The target is a recombinase: MAYEKLVTSVDDLHEISGYAHDHFEQGGGPLKVRITNSGKRSLSQNSLMWKWLTEIAEQTKEKGYGSYDSEDMHEYFKDKFCTDKALTIGKTTIQVKSTKKLDKGEMTFYMNQIHQWAVNAGFRLSMPEDSEYMKLMQSQNM

The starting binder is a nanobody, numbered sequentially along its chain: QVQLVESGGGLVQAGGSLRLSCAASGSTDVIFDSGWYRQAPGKQRELVAAIRVSGRTNYADSVKGRFTLSRDNAKNTVYLQMNSLKPEDTAVYYCNVNQGRQYWGQGTQVTVSS

A model of the two together, with the target as the first chain:
């Protein structure tokens, strides 16, 4: 998965430079950086979901619930809110929870449930207006 | 506050099975780690099985292979399937959730007769 970051402030630029630094420190090869300045700077649903999972994980420590990471939150919310998808392997059909198998509408619904959970539980989530999630939410409210 | 209600206990002969349930109610939207403890007469409360936020489980050595912990996060409910019960499993079983503070149910009695 390519690294993607919506830049809305100078602080976001520092995060990008941190990513590049870690990449080269780990022996990584050349990076191609794409910076766009158009109405197409929206954050994908997947990127925003992972940002939310990170924000929630950080806040669990602050709130005293425990020390969890974004992968812990990912598994927790998938179990709680993600719809099952059928996967057939040979003659066997199993039910799996994978956000990669959700279409945009299903992903929006899943993320809505996480957002509502966060509001009810007192967690703060970033809500960038120029994100695919926000654009889809605004169109559905019509 | 979280309130936990255990159910499914009772009297059973050795070799039998029971399924315990723990339903959370009240302001319970944030339940990450949970599990089951037990306390036999004259003994300290001990961990039986735990399930982490990630879904990973761990069991006391004395119940491994006989007990299975599962959960339904949509219903804020945790289950303990107890198979091949032994008289030494006799205890009060307590549901526990850890949200930085520990919350406990009232307990459900499990009695395994010879």
């Amino acid at each position: 998965m390519a690294y993607e970051k919506l830049v809305t402030s100078v602080d976001d630029l520092h995060e990008i430079s941190g990513y590049a630094h870690d990449h080269f420190e780990q022996g990584g090869g050349p990076l191609k950086v794409r910076i766009t300045n158009s109405g197409k700077r929206s954050l994908s649903q997947n990127s925003l979901m992972w940002k939310w999972l990170t924000e929630i994980a950080e806040q669990t420590k602050e709130k005293g619930y425990g020390s969890y990471d974004s992968e812990d939150m990912h598994e927790y919310f998938k179990d709680k809110f993600c719809t099952d998808k059928a996967l057939t392997i040979g003659k066997t059909t199993i039910q799996v929870k994978s956000t990669k198998k959700l279409d945009k509408g299903e992903m929006t619904f899943y993320m809505n449930q996480i957002h509502q959970w966060a509001v009810n539980a007192g967690f703060r989530l970033s809500m960038p207006e120029d994100s695919e999630y926000m654009k889809l939410m605004q169109s559905q409210n019509m | 506050q979280v309130q936990l209600v255990e159910s499914g206990g009772g009297l059973v002969q050795a070799g039998g099975s029971l399924r315990l349930s723990c339903a959370a109610s009240g302001s319970t939207d944030v339940i990450f780690d949970s599990g089951w403890y037990r306390q036999a007469p004259g003994k300290q409360r001990e961990l039986v099985a735990a399930i982490r936020v990630s879904g990973r489980t761990n069991y006391a050595d004395s119940v491994k292979g006989r007990f299975t912990l599962s959960r339904d996060n949509a219903k804020n409910t945790v289950y303990l399937q107890m198979n091949s019960l032994k008289p030494e499993d006799t205890a009060v079983y307590y549901c526990n959730v850890n949200q930085g503070r520990q919350y406990w149910g009232q307990g459900t009695q499990v009695t395994v007769s010879s």

Nothing here is measured in a laboratory; all structures and outcomes are computed predictions.

The first variant changes the binder's F to L at position 32 and S to T at position 54. F32, in CDR1, rests against the target's T60, Y65, Y68, M73, Y76 and W117, while S54, in CDR2, grazes its D72 and E75. Following these replacements, the binder is predicted to bind far less tightly, and the start remains the working design. No reliable bound structure emerges. Leucine may fit the aromatic patch poorly, but either replacement could be responsible.

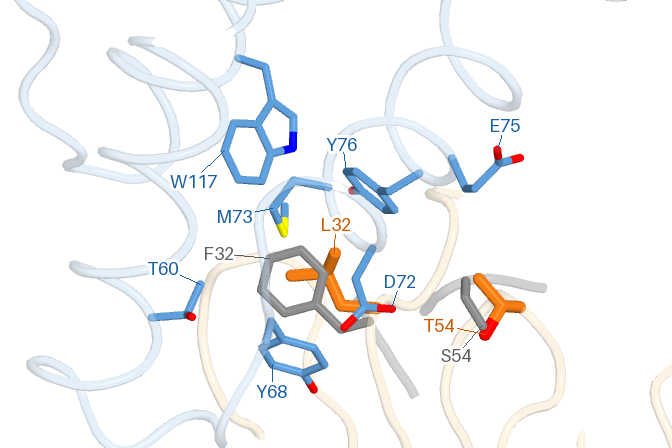
F to L at position 32 and S to T at position 54, with old side chains gray, new ones orange, and target residues, including Y68, D72 and W117, blue. Only one of the repeated predictions is pictured each time, with dashes for its possible hydrogen bonds; the description keeps to bonds found in a majority of the models.

The next variant has I to V at position 31 and V to R at position 53. The backbone of I31 hydrogen-bonds to target Y76, and V53 lies against target Y68, D72 and Y76. Predicted affinity falls far below that of the working design. The binder cannot be placed with confidence. Arginine may be too long and polar for a site between tyrosines, though its effect is not isolated.

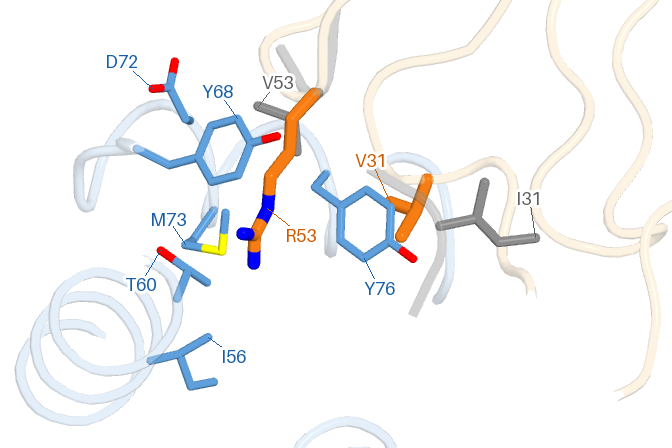
I to V at position 31 and V to R at position 53, overlaid on the earlier pose beside target Y68, D72 and Y76.

A single replacement, F to K at position 32, removes the ring that meets the target's tyrosines, M73 and W117. This is expected to be a much poorer binder than the working design. No convincing complex forms, plausibly because burying a charge among these largely nonpolar side chains is costly.

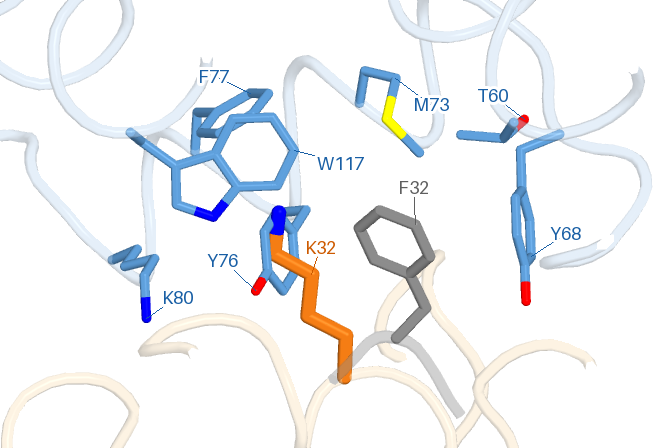
F to K at position 32, overlaid on the earlier pose beside target Y68, M73, Y76 and W117.

Another variant pairs I to D at position 31 with F to M at position 32, altering the backbone partner of target Y76 and the ring in the aromatic patch. With both changes, binding is predicted to be far weaker. The bound arrangement is uncertain. A carboxylate beside a hydrophobic surface and the loss of the flat ring could each contribute.

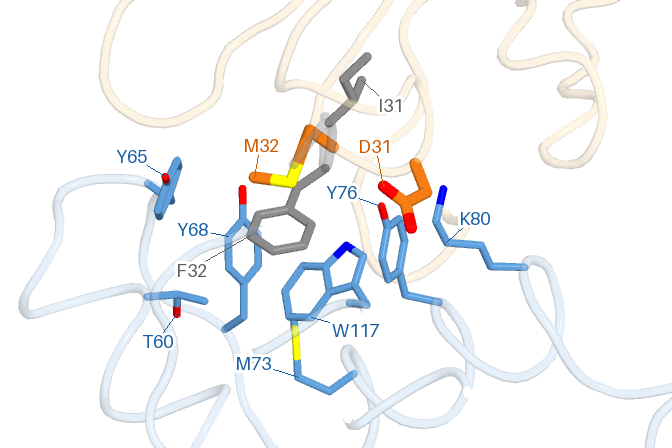
I to D at position 31 and F to M at position 32, overlaid on the earlier pose near target Y68, Y76 and W117.

The replacement S to R at position 34 concerns a CDR1 residue with no consistent target contact. Predicted affinity improves, and this becomes the working design. R34 has no regular partner on the target either, but its neighbours shift. Binder I31 trades its backbone hydrogen bond for packing against target Y68, M73 and Y76, while V30 leaves target W117 and F32 leaves target T60. Arginine probably acts indirectly, reshaping the loop so that isoleucine enters the hydrophobic patch.

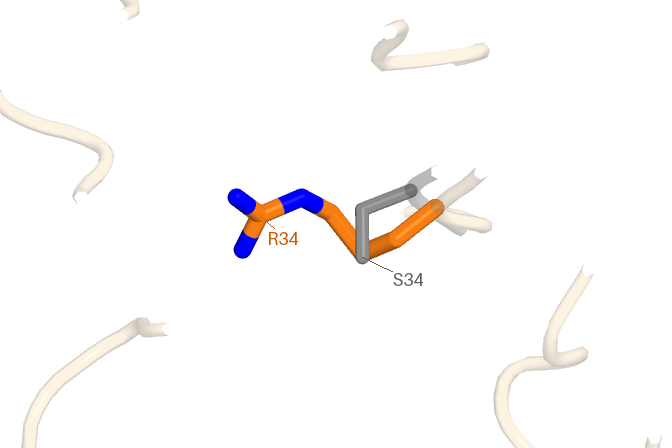
S to R at position 34, with no target residue near enough to be drawn.

Next come D to N at position 29 and S to G at position 54. D29 touches target W117 and hydrogen-bonds to it through the backbone, and S54 now leans on target D72. The pair is expected to make a better binder, and both replacements are carried forward. N29 keeps only the hydrogen bond, G54 just brushes target D72 and E75, and binder D33 takes over from I31 against target Y68. Shedding a charge near an acidic surface may help, as may glycine's small size, but the effects cannot be separated.

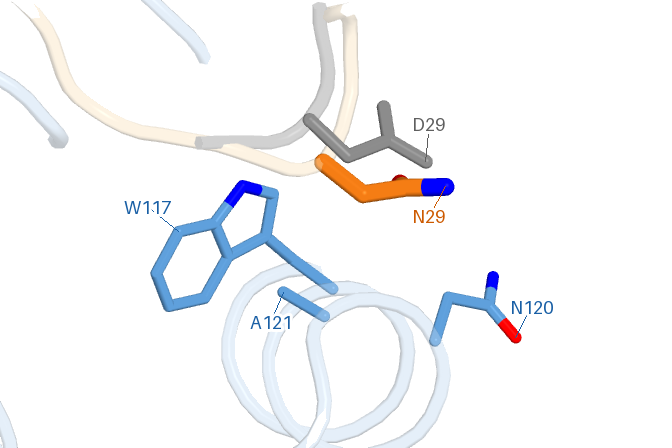
D to N at position 29, with target W117, N120 and A121.

The replacement G to T at position 54 adds a branched side chain where glycine skims target D72 and E75. Following it, the binder is predicted to hold far less tightly than the working design. No dependable binding mode appears. Threonine may crowd the target helix or resist a backbone shape that glycine adopts easily.

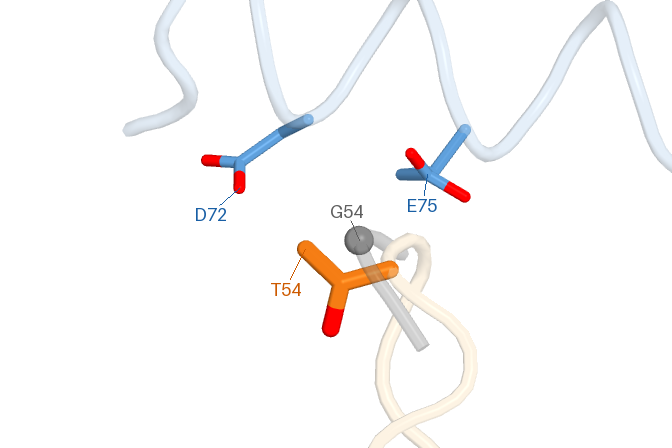
G to T at position 54, with target D72 and E75.

With G to R at position 54, a positive charge comes to the same lightly touched acidic pair. Computed affinity is diminished relative to the working design. R54 does form salt bridges with target D69 and D72, and it lies along E71, D72 and E75. However, binder I31 loses its packing against target M73, Y76 and F77 and reverts to its backbone hydrogen bond, while V30 gains target W117 and F123. Surface salt bridges apparently fail to repay the displacement of isoleucine.

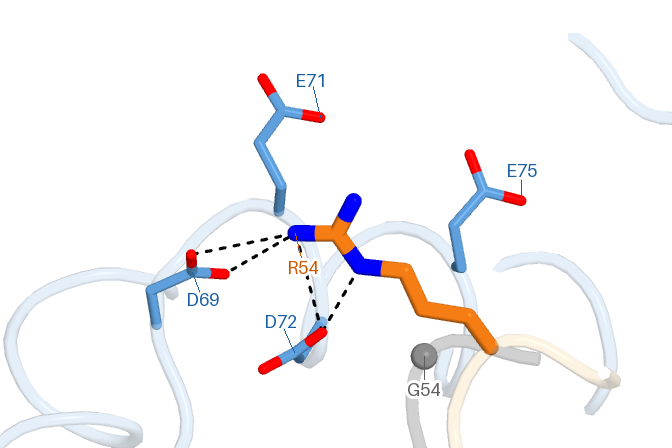
G to R at position 54, with target D69, E71, D72 and E75.

The replacement N to S at position 29 shortens the residue whose backbone hydrogen-bonds to target W117. The prediction is a much poorer binder than the working design. No trustworthy complex results, and the contacts do not explain why, since serine offers the same backbone.

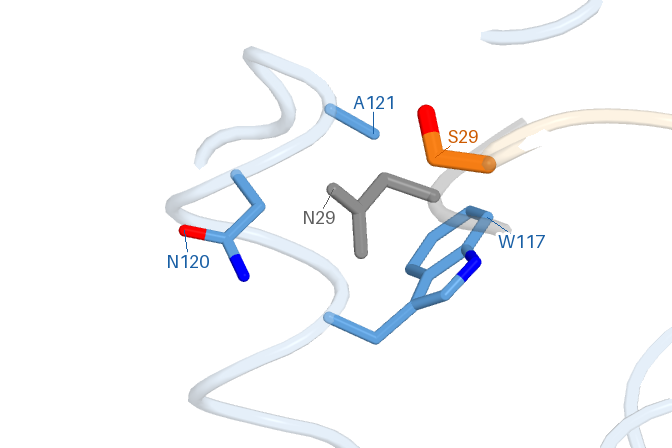
N to S at position 29, with target W117, N120 and A121.

A further variant combines V to R at position 53 with Q to W at position 99. V53 sits against target Y68, D72 and Y76, and Q99, in CDR3, against target Y65. After these replacements, far looser binding is expected. The binder finds no well-defined placement. Both variants bearing R53 fare this way, which casts suspicion on arginine, although neither tests it alone.

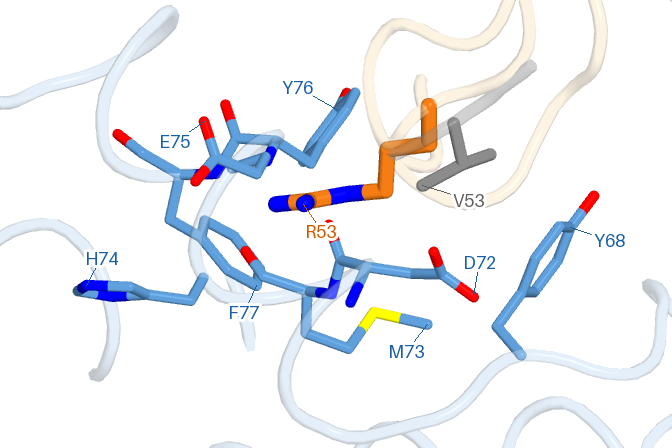
V to R at position 53, overlaid on the earlier pose beside target Y68, D72 and Y76.

The replacements N to F at position 29 and V to L at position 53 enlarge, respectively, the backbone partner of target W117 and the residue against target Y68, D72 and Y76. Modelled affinity drops below that of the working design. L53 keeps valine's contacts and adds target M73, but F29 makes no lasting contact. Binder I31 also loses target F77, and framework N73 loses a hydrogen bond to the backbone of target Y76. These losses seem to outweigh the added packing, whichever replacement causes them.

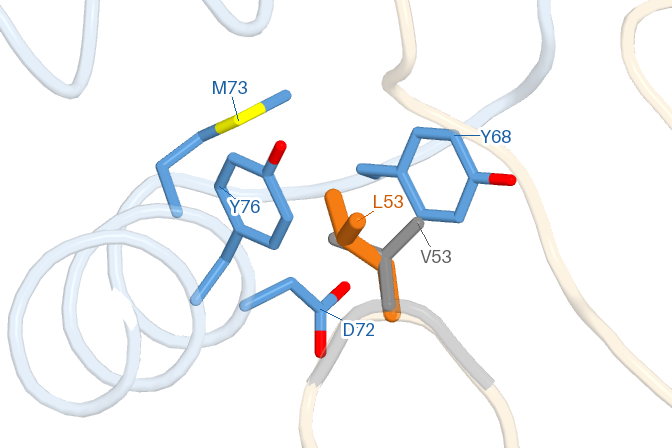
V to L at position 53, with target Y68, D72, M73 and Y76.

The following variant carries V to I at position 30 and G to S at position 54. V30 contacts target Y65, and G54 lies at the fringe of target D72 and E75. It is expected to be a poorer binder than the working design. I30 still meets Y65, and S54 settles against D72. So small a change in contacts explains little, though a cost from serine would agree with the other results at position 54.

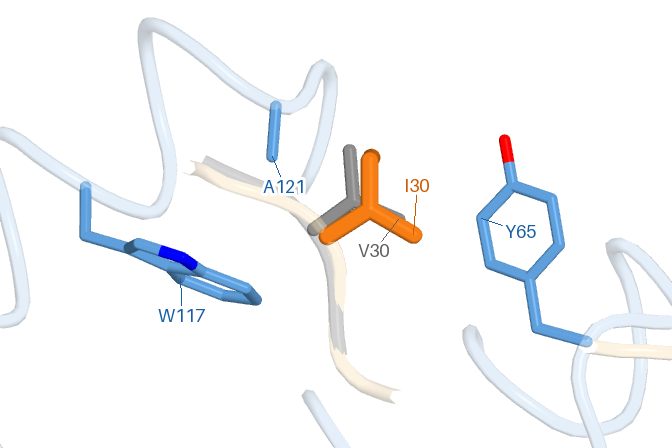
V to I at position 30, with target Y65, W117 and A121.

Two CDR1 replacements come together, V to M at position 30 and F to A at position 32. V30 touches target Y65, while F32 by now has no stable contact with the target. Following this pair, the binder is predicted to bind more tightly, and it becomes the working design. The M30 backbone hydrogen-bonds to target Y76, A32 only grazes target Y68, and I31 regains its packing there. Binder D33 gives up its hold on Y68, and N29 its bond to target W117. The loop may be settling around I31 as its main anchor, though neither replacement can be credited alone.

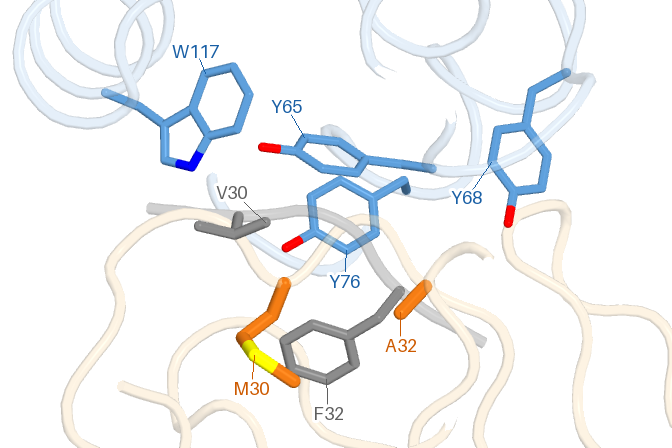
V to M at position 30 and F to A at position 32, with target Y65, Y68, Y76 and W117.

The next pair is I to V at position 31 and D to Y at position 33. I31 now nestles among target Y68, M73, Y76, F77 and W117, whereas D33 scarcely reaches Y68. Predicted affinity is greatly diminished against the working design. No credible bound structure remains. Valine may underfill the hydrophobic site, or the bulky tyrosine may disturb the loop.

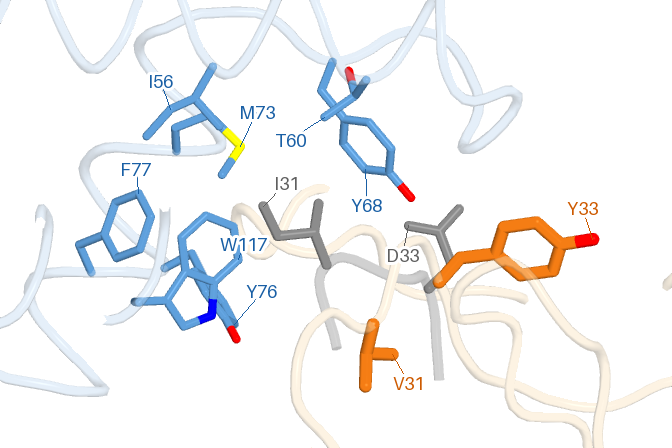
I to V at position 31 and D to Y at position 33, with target Y68, M73, Y76, F77 and W117.

The replacement G to R at position 54 recurs in the current working design, where glycine still lightly meets target D72 and E75. Here a much poorer binder is expected. Salt bridges to target D69 and D72 form again, but M30 loses its hydrogen bond to target Y76 and I31 parts from target F77. Once more, a gain in CDR2 seems to come at the expense of CDR1.

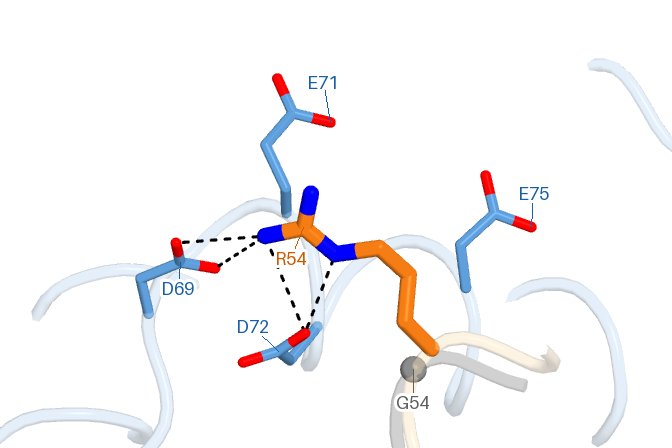
G to R at position 54, beside target D69, E71, D72 and E75.

With G to V at position 54, a nonpolar branch replaces that faint contact with the acidic pair. After this change, binding is predicted to be far weaker than in the working design. V54 presses against target D72 and E75, while binder V53 loses D72, I31 exchanges target F77 for T60, and framework R71 loses its salt bridge to target D79. The added bulk plausibly levers the binder out of position.

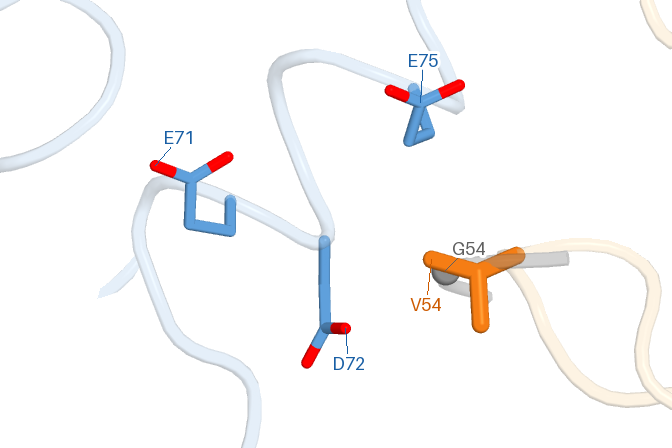
G to V at position 54, with target E71, D72 and E75.

Another variant joins D to S at position 33 with G to Q at position 100. D33 is marginally in contact with target Y68, and G100, in CDR3, shares a backbone-to-backbone hydrogen bond with target Y65. The expected result is a far poorer binder than the working design. Its placement is unresolved. A side chain at position 100 may obstruct the close backbone approach, or D33 may help to shape CDR1.

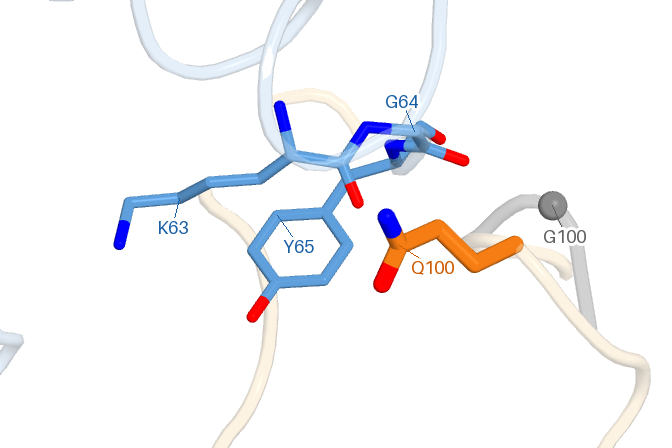
G to Q at position 100, overlaid on the earlier pose beside target K63, G64 and Y65.

The best design overall carries N29, M30, A32, R34 and G54, and is predicted to bind far better than the start: QVQLVESGGGLVQAGGSLRLSCAASGSTNMIADRGWYRQAPGKQRELVAAIRVGGRTNYADSVKGRFTLSRDNAKNTVYLQMNSLKPEDTAVYYCNVNQGRQYWGQGTQVTVSS

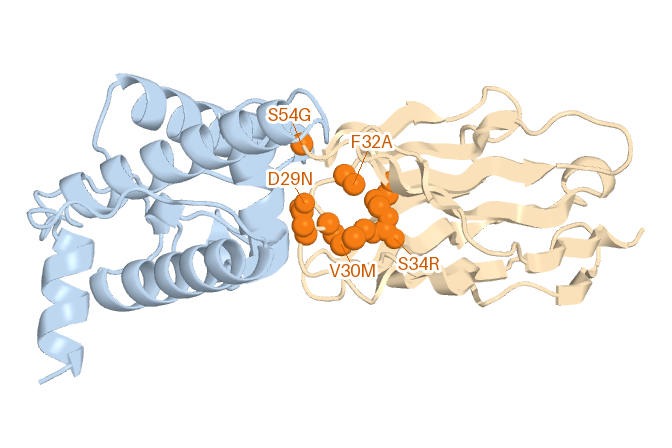
The whole final complex, with the target pale blue, the binder pale orange, and side chains that differ from the start as orange spheres.

Against this target, the predictions favor a hydrophobic anchor, here binder I31, seated among target Y68, M73, Y76, F77 and W117, with a compact nonpolar V53 alongside. Polar contacts surround this core. Binder T28 hydrogen-bonds to target W117 and N120, and the M30 backbone to target Y76. Framework R71, N73 and N76, which like T28 are never varied, engage target D79 and K80. Binder N29, Q99 and the G100 backbone gather around target Y65.

The predictions also favor residues that appear to position the anchor: arginine at 34, asparagine rather than serine at 29, and glycine at 54. Alanine is acceptable at 32, together with M30, once the loop has rearranged. They argue against removing F32 while it still occupies the aromatic patch and, on the weaker evidence of paired replacements, against shrinking or charging position 31, placing arginine at 53, or enlarging 99 or 100. Most consistently, they disfavor a side chain at position 54, even one that makes salt bridges.